Target: DUF5615 domain-containing protein, from Archaea.

Target sequence: MKFKIDENLPFILKKLIEKEGNFEVDSVYYEGLAGITDIRLLEVCFKEKRILITLDTDFITTDQSHYGIIILRSRKQGKNAIRALFTDFLNNFTLEESKKKITIIEPTQIRIRND

Starting nanobody, numbered sequentially: QVQLVESGGALVQPGGSLRLSCAASGFTFSSYISSWYRQAPGKEREWVAAISNIRGIISYEDSVKGRFTISRDDARNTVYLQMNSLKPEDTAVYYCARKVIEGDKRTYYWGQGTQVTVSS

Predicted starting complex, target first:
């Protein structure tokens, strides 16, 4: 499985995903895609069969085709808070559960929107 | 030594049932997520189902939902996959895996696999 981390997410998430198994992870920041629109970003992810990881809650209601979207909804915007939120997800779920789904990770719950 | 051993794979007719077992040994006092994966010839390994001993969360891949049931027996350190209403597309080698959580460390362990064949 393949992932793409949005430009606003800390690079530590790439390392966390890579430790979970044989997963390929791209970063919008390091792929030179900074400033890309949400529509174009999701098009790239879909074409590449990548699960998008983002802070952008606008994706919750998307009708656009996707290969999976993981949305981190943190009350705190710090690197450590985001890392802790994603680590809690990894301690309770496998990454495969997010394929072709919209997974919303919150401090108190994990919600899944099936499409 | 840490080990996962699958059993229960067999040849069955469409519409039949099988129960797979994943016996774990050498694991002590750990939080974990146990999962079933399957791999058909010439295809990538795909996730089937998962169960956690932390929050009791159970999840299924869409194509098996309602037909397969994952469960665990902590006393025997064993995880099961009950497979009902089997279809030819369920034919695969079935692997169990366990993600063990120890503080900040997460480690995956894999079994050797058991063959399930659904055919007339």
């Amino acid at each position: 499985m393949k992932f793409k981390i949005d430009e606003n997410l800390p690079f530590i998430l790439k390392k966390l995903i890579e430790k979970e198994g044989n997963f390929e992870v791209d970063s919008v920041y390091y792929e030179g895609l900074a400033g890309i629109t949400d529509i174009r970003l999701l098009e790239v992810c879909f074409k590449e069969k990548r699960i998008l990881i983002t802070l952008d809650t606008d994706f919750i209601t998307t009708d656009q085709s996707h290969y999976g979207i993981i949305i981190l909804r943190s009350r705190k915007q710090g690197k450590n808070a985001i890392r802790a939120l994603f680590t809690d997800f990894l301690n309770n779920f496998t990454l495969e559960e997010s394929k072709k789904k919209i997974t919303i990770i919150e401090p108190t719950q994990i919600r899944i929107r099936n499409d | 030594q840490v080990q996962l051993v699958e059993s229960g794979g067999a040849l069955v007719q469409p519409g039949g049932s099988l129960r797979l077992s994943c016996a774990a040994s050498g694991f002590t006092f750990s939080s974990y997520i146990s999962s079933w994966y399957r791999q058909a010839p010439g295809k990538e390994r795909e996730w089937v189902a998962a169960i956690s001993n932390i929050r009791g969360i159970i999840s299924y891949e869409d194509s098996v939902k309602g037909r397969f049931t994952i469960s665990r027996d902590d006393a025997r350190n064993t995880v099961y996959l009950q497979m009902n209403s089997l279809k030819p597309e369920d034919t695969a080698v079935y692997y169990c895996a366990r993600k063990v959580i120890e503080g900040d460390k997460r480690t995956y362990y894999w079994g050797q696999g058991t063959q399930v064949t659904v055919s007339s």

All structures, and all calls on whether an edit strengthens, weakens or preserves binding, are computed rather than measured.

## Trial 1

Annotation for Ser52Glu/Arg55Leu: predicted to reduce affinity relative to the starting design, which stays the reference. In the binder's CDR2, Arg55 forms a salt bridge with target Asp88 and rests against target Asn92. Leu55 loses the bridge and only grazes Asn92, as do both Ser52 and Glu52.

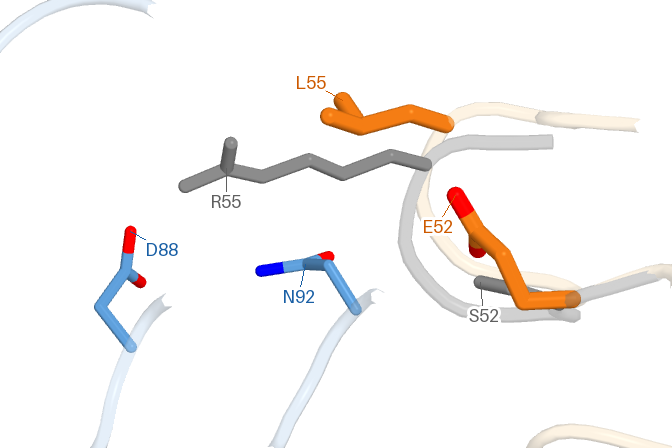
Ser52Glu/Arg55Leu near target Asp88 and Asn92, with old side chains gray, new ones orange and target residues blue. Only one of the repeated predictions is pictured each time, with dashes for its possible hydrogen bonds; the text follows the consensus of the predictions, so the two can differ.

## Trial 2

Given Arg55Leu/Ile101Thr, the variant is expected to bind about as well as the reference, which stands. Leu55 gives up target Asp88 but lies against target Asn92 and Phe93. In CDR3, Thr101 keeps the contact with target Asn91 and adds a hydrogen bond to its backbone, while binder Asp62 pairs with target Lys100. These gains may offset the lost bridge.

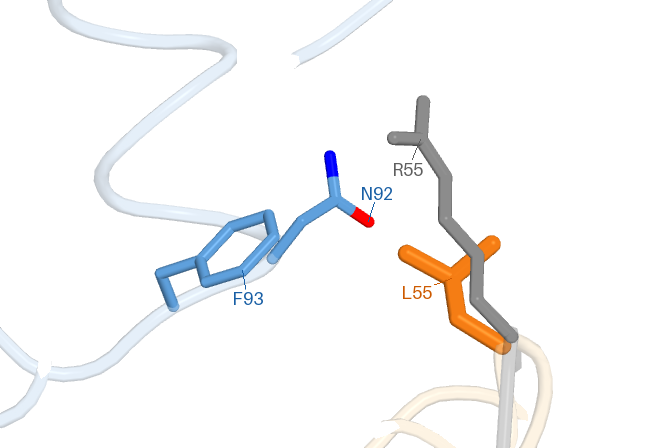
Arg55Leu near target Asn92 and Phe93, with the old binder laid onto the new pose.

## Trial 3

Flagging Arg55Glu/Ile57Tyr: predicted tighter than the reference, so both edits carry forward. Glu55 loses the bridge to target Asp88, while Tyr57 in CDR2 keeps the contact with target Phe93. Binder Ala50 now meets target Glu97, and binder Arg106 hydrogen-bonds to target Asn91. An aromatic neighbor may suit Phe93, but neither edit is tested alone.

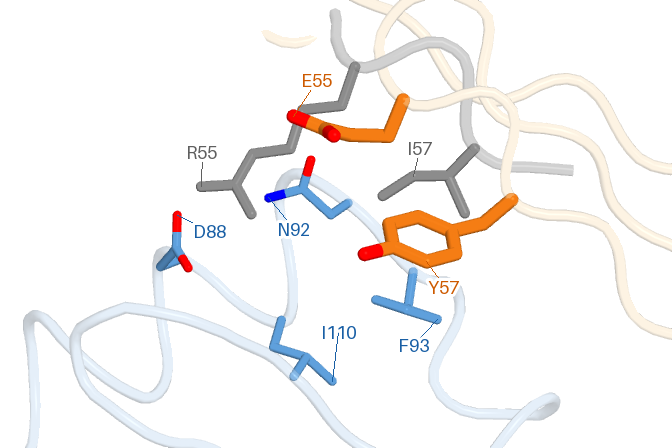
Arg55Glu/Ile57Tyr with target Asp88, Asn92, Phe93 and Ile110.

## Trial 4

Checked Tyr57Phe/Arg106Asn in silico; it looks like a large downgrade and is dropped. Phe57 still sits against target Phe93. In CDR3, Arg106 bridges to target Glu20, leans on target Leu90 and hydrogen-bonds to target Asn91. The short, neutral Asn106 scarcely reaches any of them, which is the likelier cause.

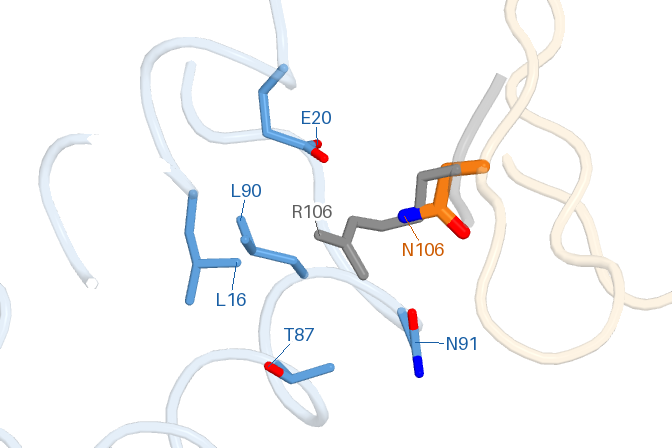
Arg106Asn with target Glu20, Leu90 and Asn91.

## Trial 5

Annotation for Ile101Val/Tyr108His: predicted to enhance affinity, making this the new reference. Val101 preserves the contact with target Asn91. Also in CDR3, Tyr108 only brushes target Glu20 and Thr94, whereas His108 settles against Glu20. The smaller polar ring may fit better beside that carboxylate.

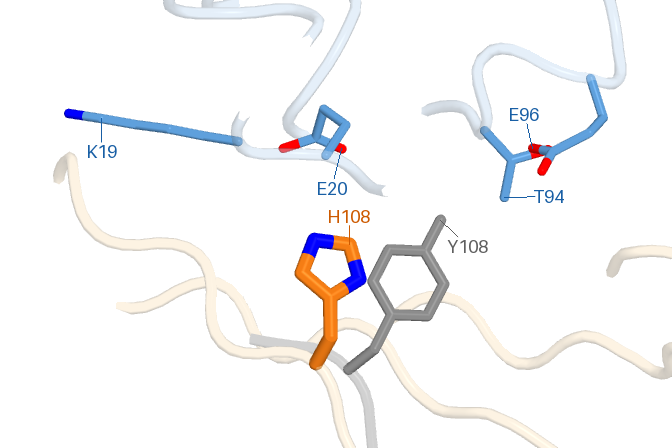
Tyr108His among target Lys19, Glu20, Thr94 and Glu96.

## Trial 6

Given Ser34Asn/Tyr57Ile, binding is expected to roughly equal that of the reference, which is retained. Position 34 in CDR1 has no lasting target contact with either residue. Ile57 keeps target Phe93 but loses tyrosine's contact with target Ile112, and binder Lys65 comes near the like-charged target Lys101. A ring at 57 appears dispensable here.

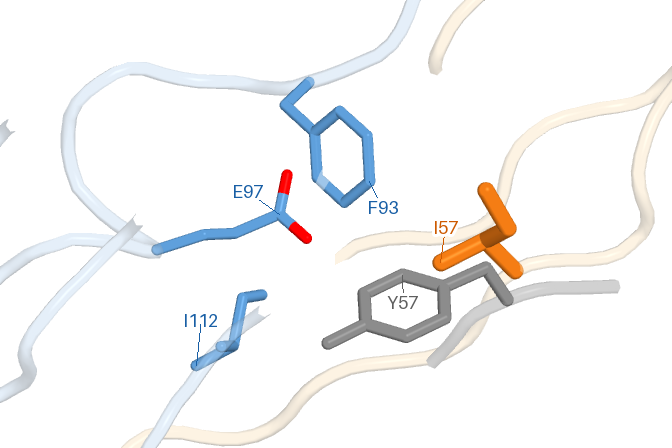
Tyr57Ile with target Phe93, Glu97 and Ile112.

## Trial 7

Flagging Ser59Trp/Arg106Lys: predicted far looser than the reference, and not kept. In the reference, CDR2's Ser59 hydrogen-bonds to target Glu97, and Arg106 engages target Glu20, Leu90 and Asn91. The variant cannot be placed reliably, so its contacts are unknown. Tryptophan may be too bulky, and lysine retains arginine's charge without its broad hydrogen-bonding group.

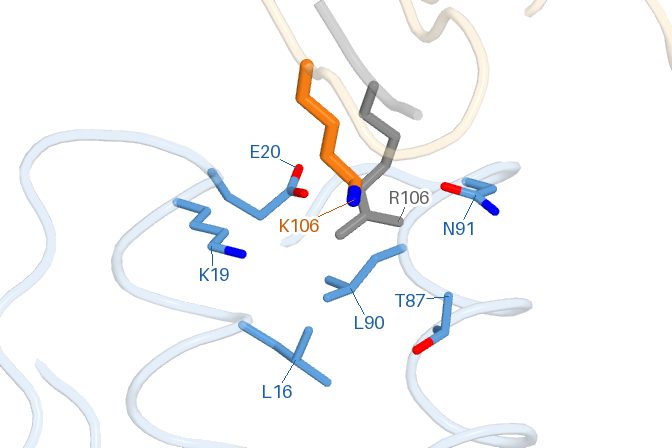
Arg106Lys near target Glu20, Leu90 and Asn91.

## Trial 8

Checked Val101Thr/His108Ile in silico; predicted binding falls sharply, and the reference holds. Thr101 touches target Asn91 as valine does, but Ile108 nearly loses histidine's contact with target Glu20. A nonpolar side chain is plausibly a poor partner for that acid.

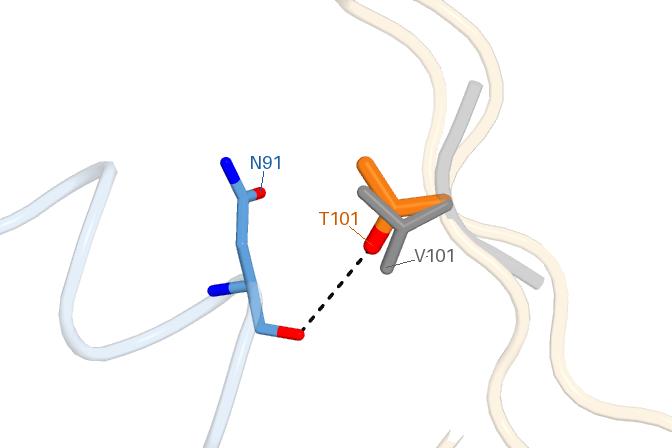
Val101Thr beside target Asn91.

## Trial 9

Annotation for Ile33Thr/His108Leu: predicted to reduce affinity, so it is set aside. In CDR1, Thr33 trades isoleucine's packing against target Asn92 and Phe93 for a hydrogen bond to the Asn92 backbone. Leu108 lets go of target Glu20. New contacts from binder Ile54 to target Phe93 and binder Asp62 to target Lys100 apparently do not compensate.

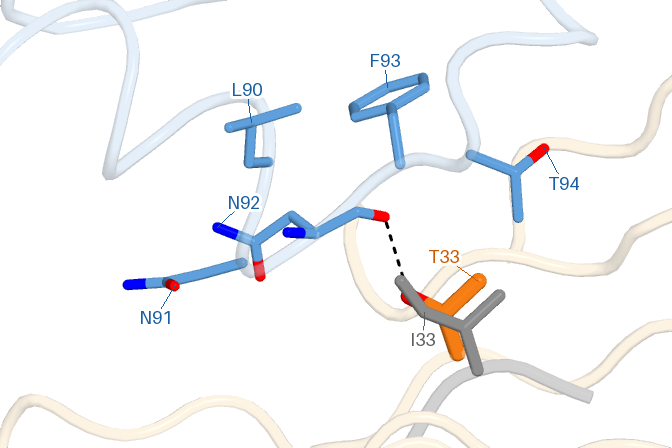
Ile33Thr along target Leu90 to Thr94.

## Trial 10

Given Val101Ser/Arg106Tyr, the variant is expected to fall far short of the reference in binding and is discarded. No dependable pose emerges to explain why. Serine offers target Asn91 less surface than valine, and tyrosine cannot reproduce arginine's salt bridge with target Glu20, so either could contribute.

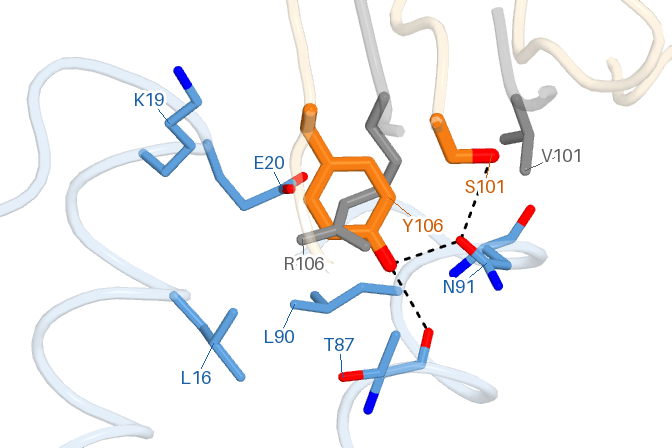
Val101Ser/Arg106Tyr with target Glu20, Leu90 and Asn91.

## Trial 11

Flagging Tyr57Phe/Arg106Leu: predicted much looser than the reference, which remains. The variant's placement is again uncertain. Phe57 lacks only a hydroxyl, whereas Leu106 lacks both the charge for target Glu20 and the hydrogen-bond donors for target Asn91, making it the stronger suspect.

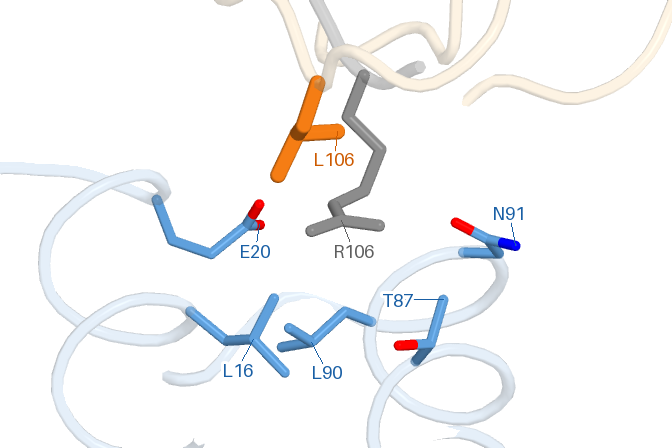
Arg106Leu near target Glu20, Leu90 and Asn91, with the variant laid onto the earlier design's pose.

## Trial 12

Checked Val101Thr/His108Arg in silico; it looks like a downgrade and is not adopted. Thr101 stays against target Asn91. Arg108 leaves target Glu20 for a salt bridge with target Glu96, suggesting that a new charge pair need not replace what histidine provides.

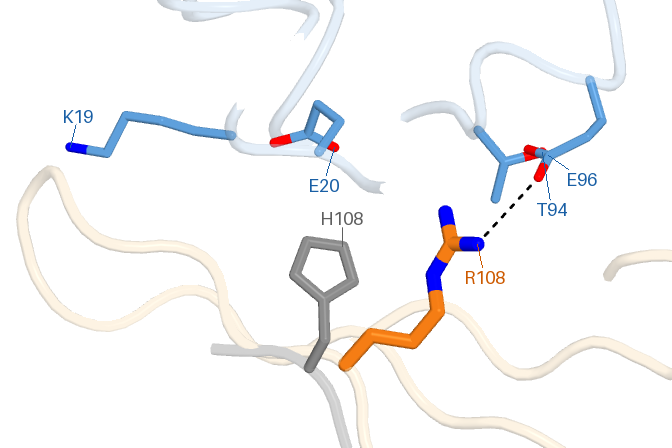
His108Arg with target Glu20, Thr94 and Glu96.

## Trial 13

Annotation for Glu55Arg/Ser59Arg: predicted to enhance affinity, and both edits enter the reference. Glu55 has no stable contact, while the restored Arg55 regains target Asp88 and Asn92. Arg59 replaces serine's hydrogen bond to target Glu97 with a salt bridge, lies against target Phe93 and hydrogen-bonds to the Asn92 backbone. Binder Asp62 also pairs with target Lys101. Long cationic side chains seem to suit these target acids, though the credit cannot be divided.

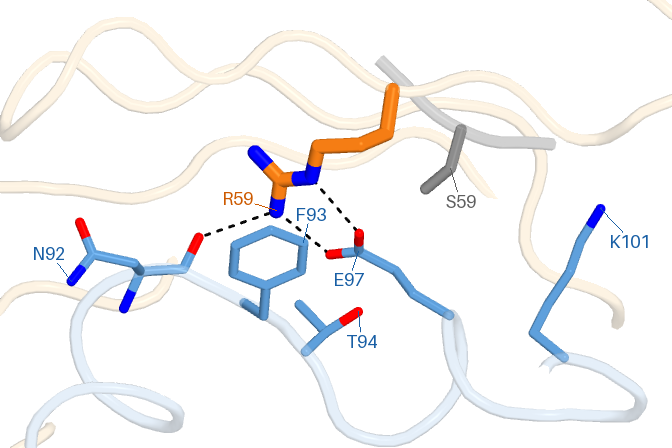
Ser59Arg with target Asn92, Phe93, Glu97 and Lys101.

## Trial 14

Given Ser35His/Arg59Tyr, binding is expected to be far weaker than that of the reference, which is unchanged. Ser35 in CDR1 only skims target Thr94, and histidine might crowd that spot. Tyr59 cannot form arginine's salt bridge to target Glu97. Without a trustworthy pose, both explanations are tentative.

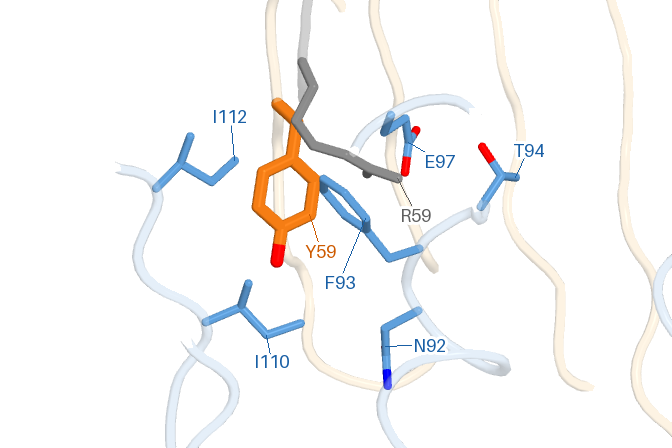
Arg59Tyr near target Asn92, Phe93 and Glu97.

## Trial 15

Flagging Ala50Lys/His108Lys: predicted far looser than the reference, and dropped. Ala50 in CDR2 hardly reaches target Glu97. Lys50 bridges to it and contacts target Phe93 and the Asn92 backbone, perhaps competing with binder Arg59, which loses its own bond to that backbone. Lys108 exchanges histidine's hydrogen bonds to target Glu20 for a bridge to target Glu96. Binder Val101 and Arg106 also lose their packing against target Asn91 and Leu90, respectively.

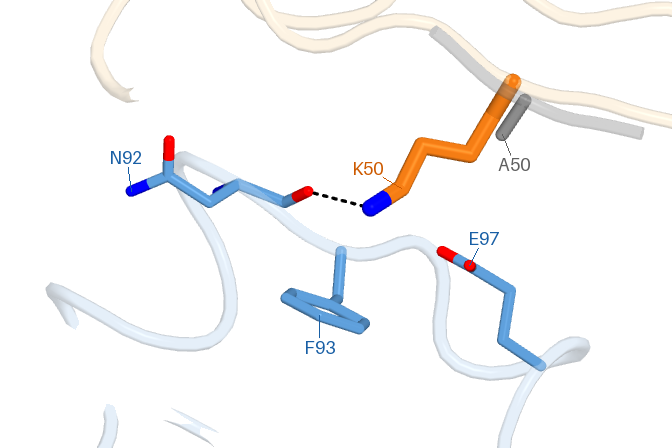
Ala50Lys with target Asn92, Phe93 and Glu97.

## Trial 16

Checked Ile33Val/Val101Ile in silico; it looks like an upgrade and becomes the reference. Val33 keeps target Asn92 but gives up target Asn91 and Phe93. The restored Ile101 touches Asn91 as valine does, and the backbone of binder Tyr60 gains a hydrogen bond to target Lys101. Contacts at the edited positions do not explain the gain.

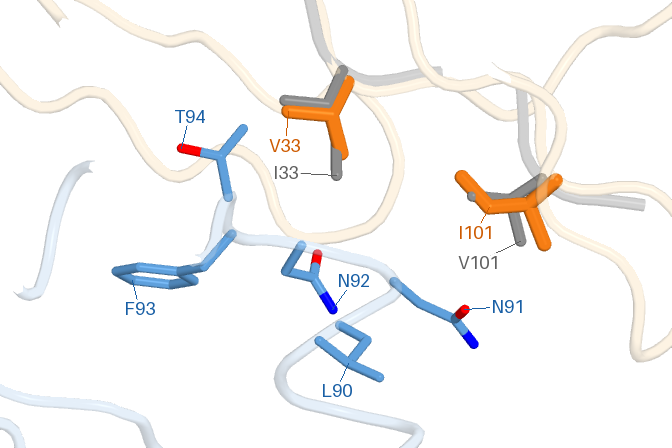
Ile33Val/Val101Ile along target Leu90 to Thr94.

## Trial 17

Annotation for Ile54Pro/Tyr57Arg: predicted to reduce affinity, so the reference stays. In CDR2, Pro54 loses isoleucine's contact with target Asn91. Arg57 keeps tyrosine's hydrogen bond to the target Ile110 backbone but not its packing against target Asn92, Phe93 and Ile110. Binder Ser52 and Arg55 also stop packing against Asn92, possibly because proline reshapes the loop.

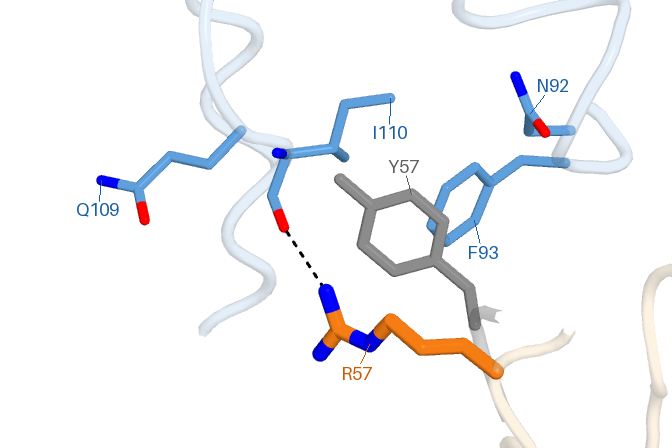
Tyr57Arg with target Asn92, Phe93, Gln109 and Ile110.

## Final design

The best design comes from trial 16 and differs from the start by Ile33Val/Ile57Tyr/Ser59Arg/Tyr108His. It is predicted to bind far better than the start, with a confidently modelled interface.

Final sequence: QVQLVESGGALVQPGGSLRLSCAASGFTFSSYVSSWYRQAPGKEREWVAAISNIRGYIRYEDSVKGRFTISRDDARNTVYLQMNSLKPEDTAVYYCARKVIEGDKRTHYWGQGTQVTVSS

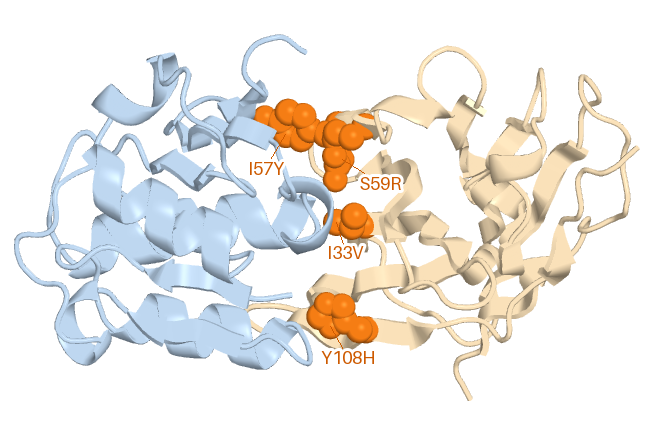
The final complex, with the target pale blue, the binder pale orange and side chains that differ from the start as orange spheres.

The predictions favor a binder that covers target Leu90 to Phe93 and pairs with the surrounding acids. In CDR3, this means Lys99, Arg106 and His108 gathered at target Glu20. In CDR2, it means Arg59 at target Glu97 and Arg55 at target Asp88, although the latter bridge appears more expendable.

For packing, they favor aliphatic side chains at binder positions 33, 54 and 101 against target Asn91 and Asn92, and tyrosine or isoleucine at 57 against target Phe93. In the framework, Tyr37 and Trp47 meet target Glu96, and Lys65 pairs with target Asp115.

They disfavor replacing binder Arg106, even with lysine: every such variant fares far worse, though each carries a second edit. With the same caveat, they disfavor aliphatic or long cationic residues at 108, bulky aromatics at 59, and a lysine at 50 that takes on its neighbor's partners.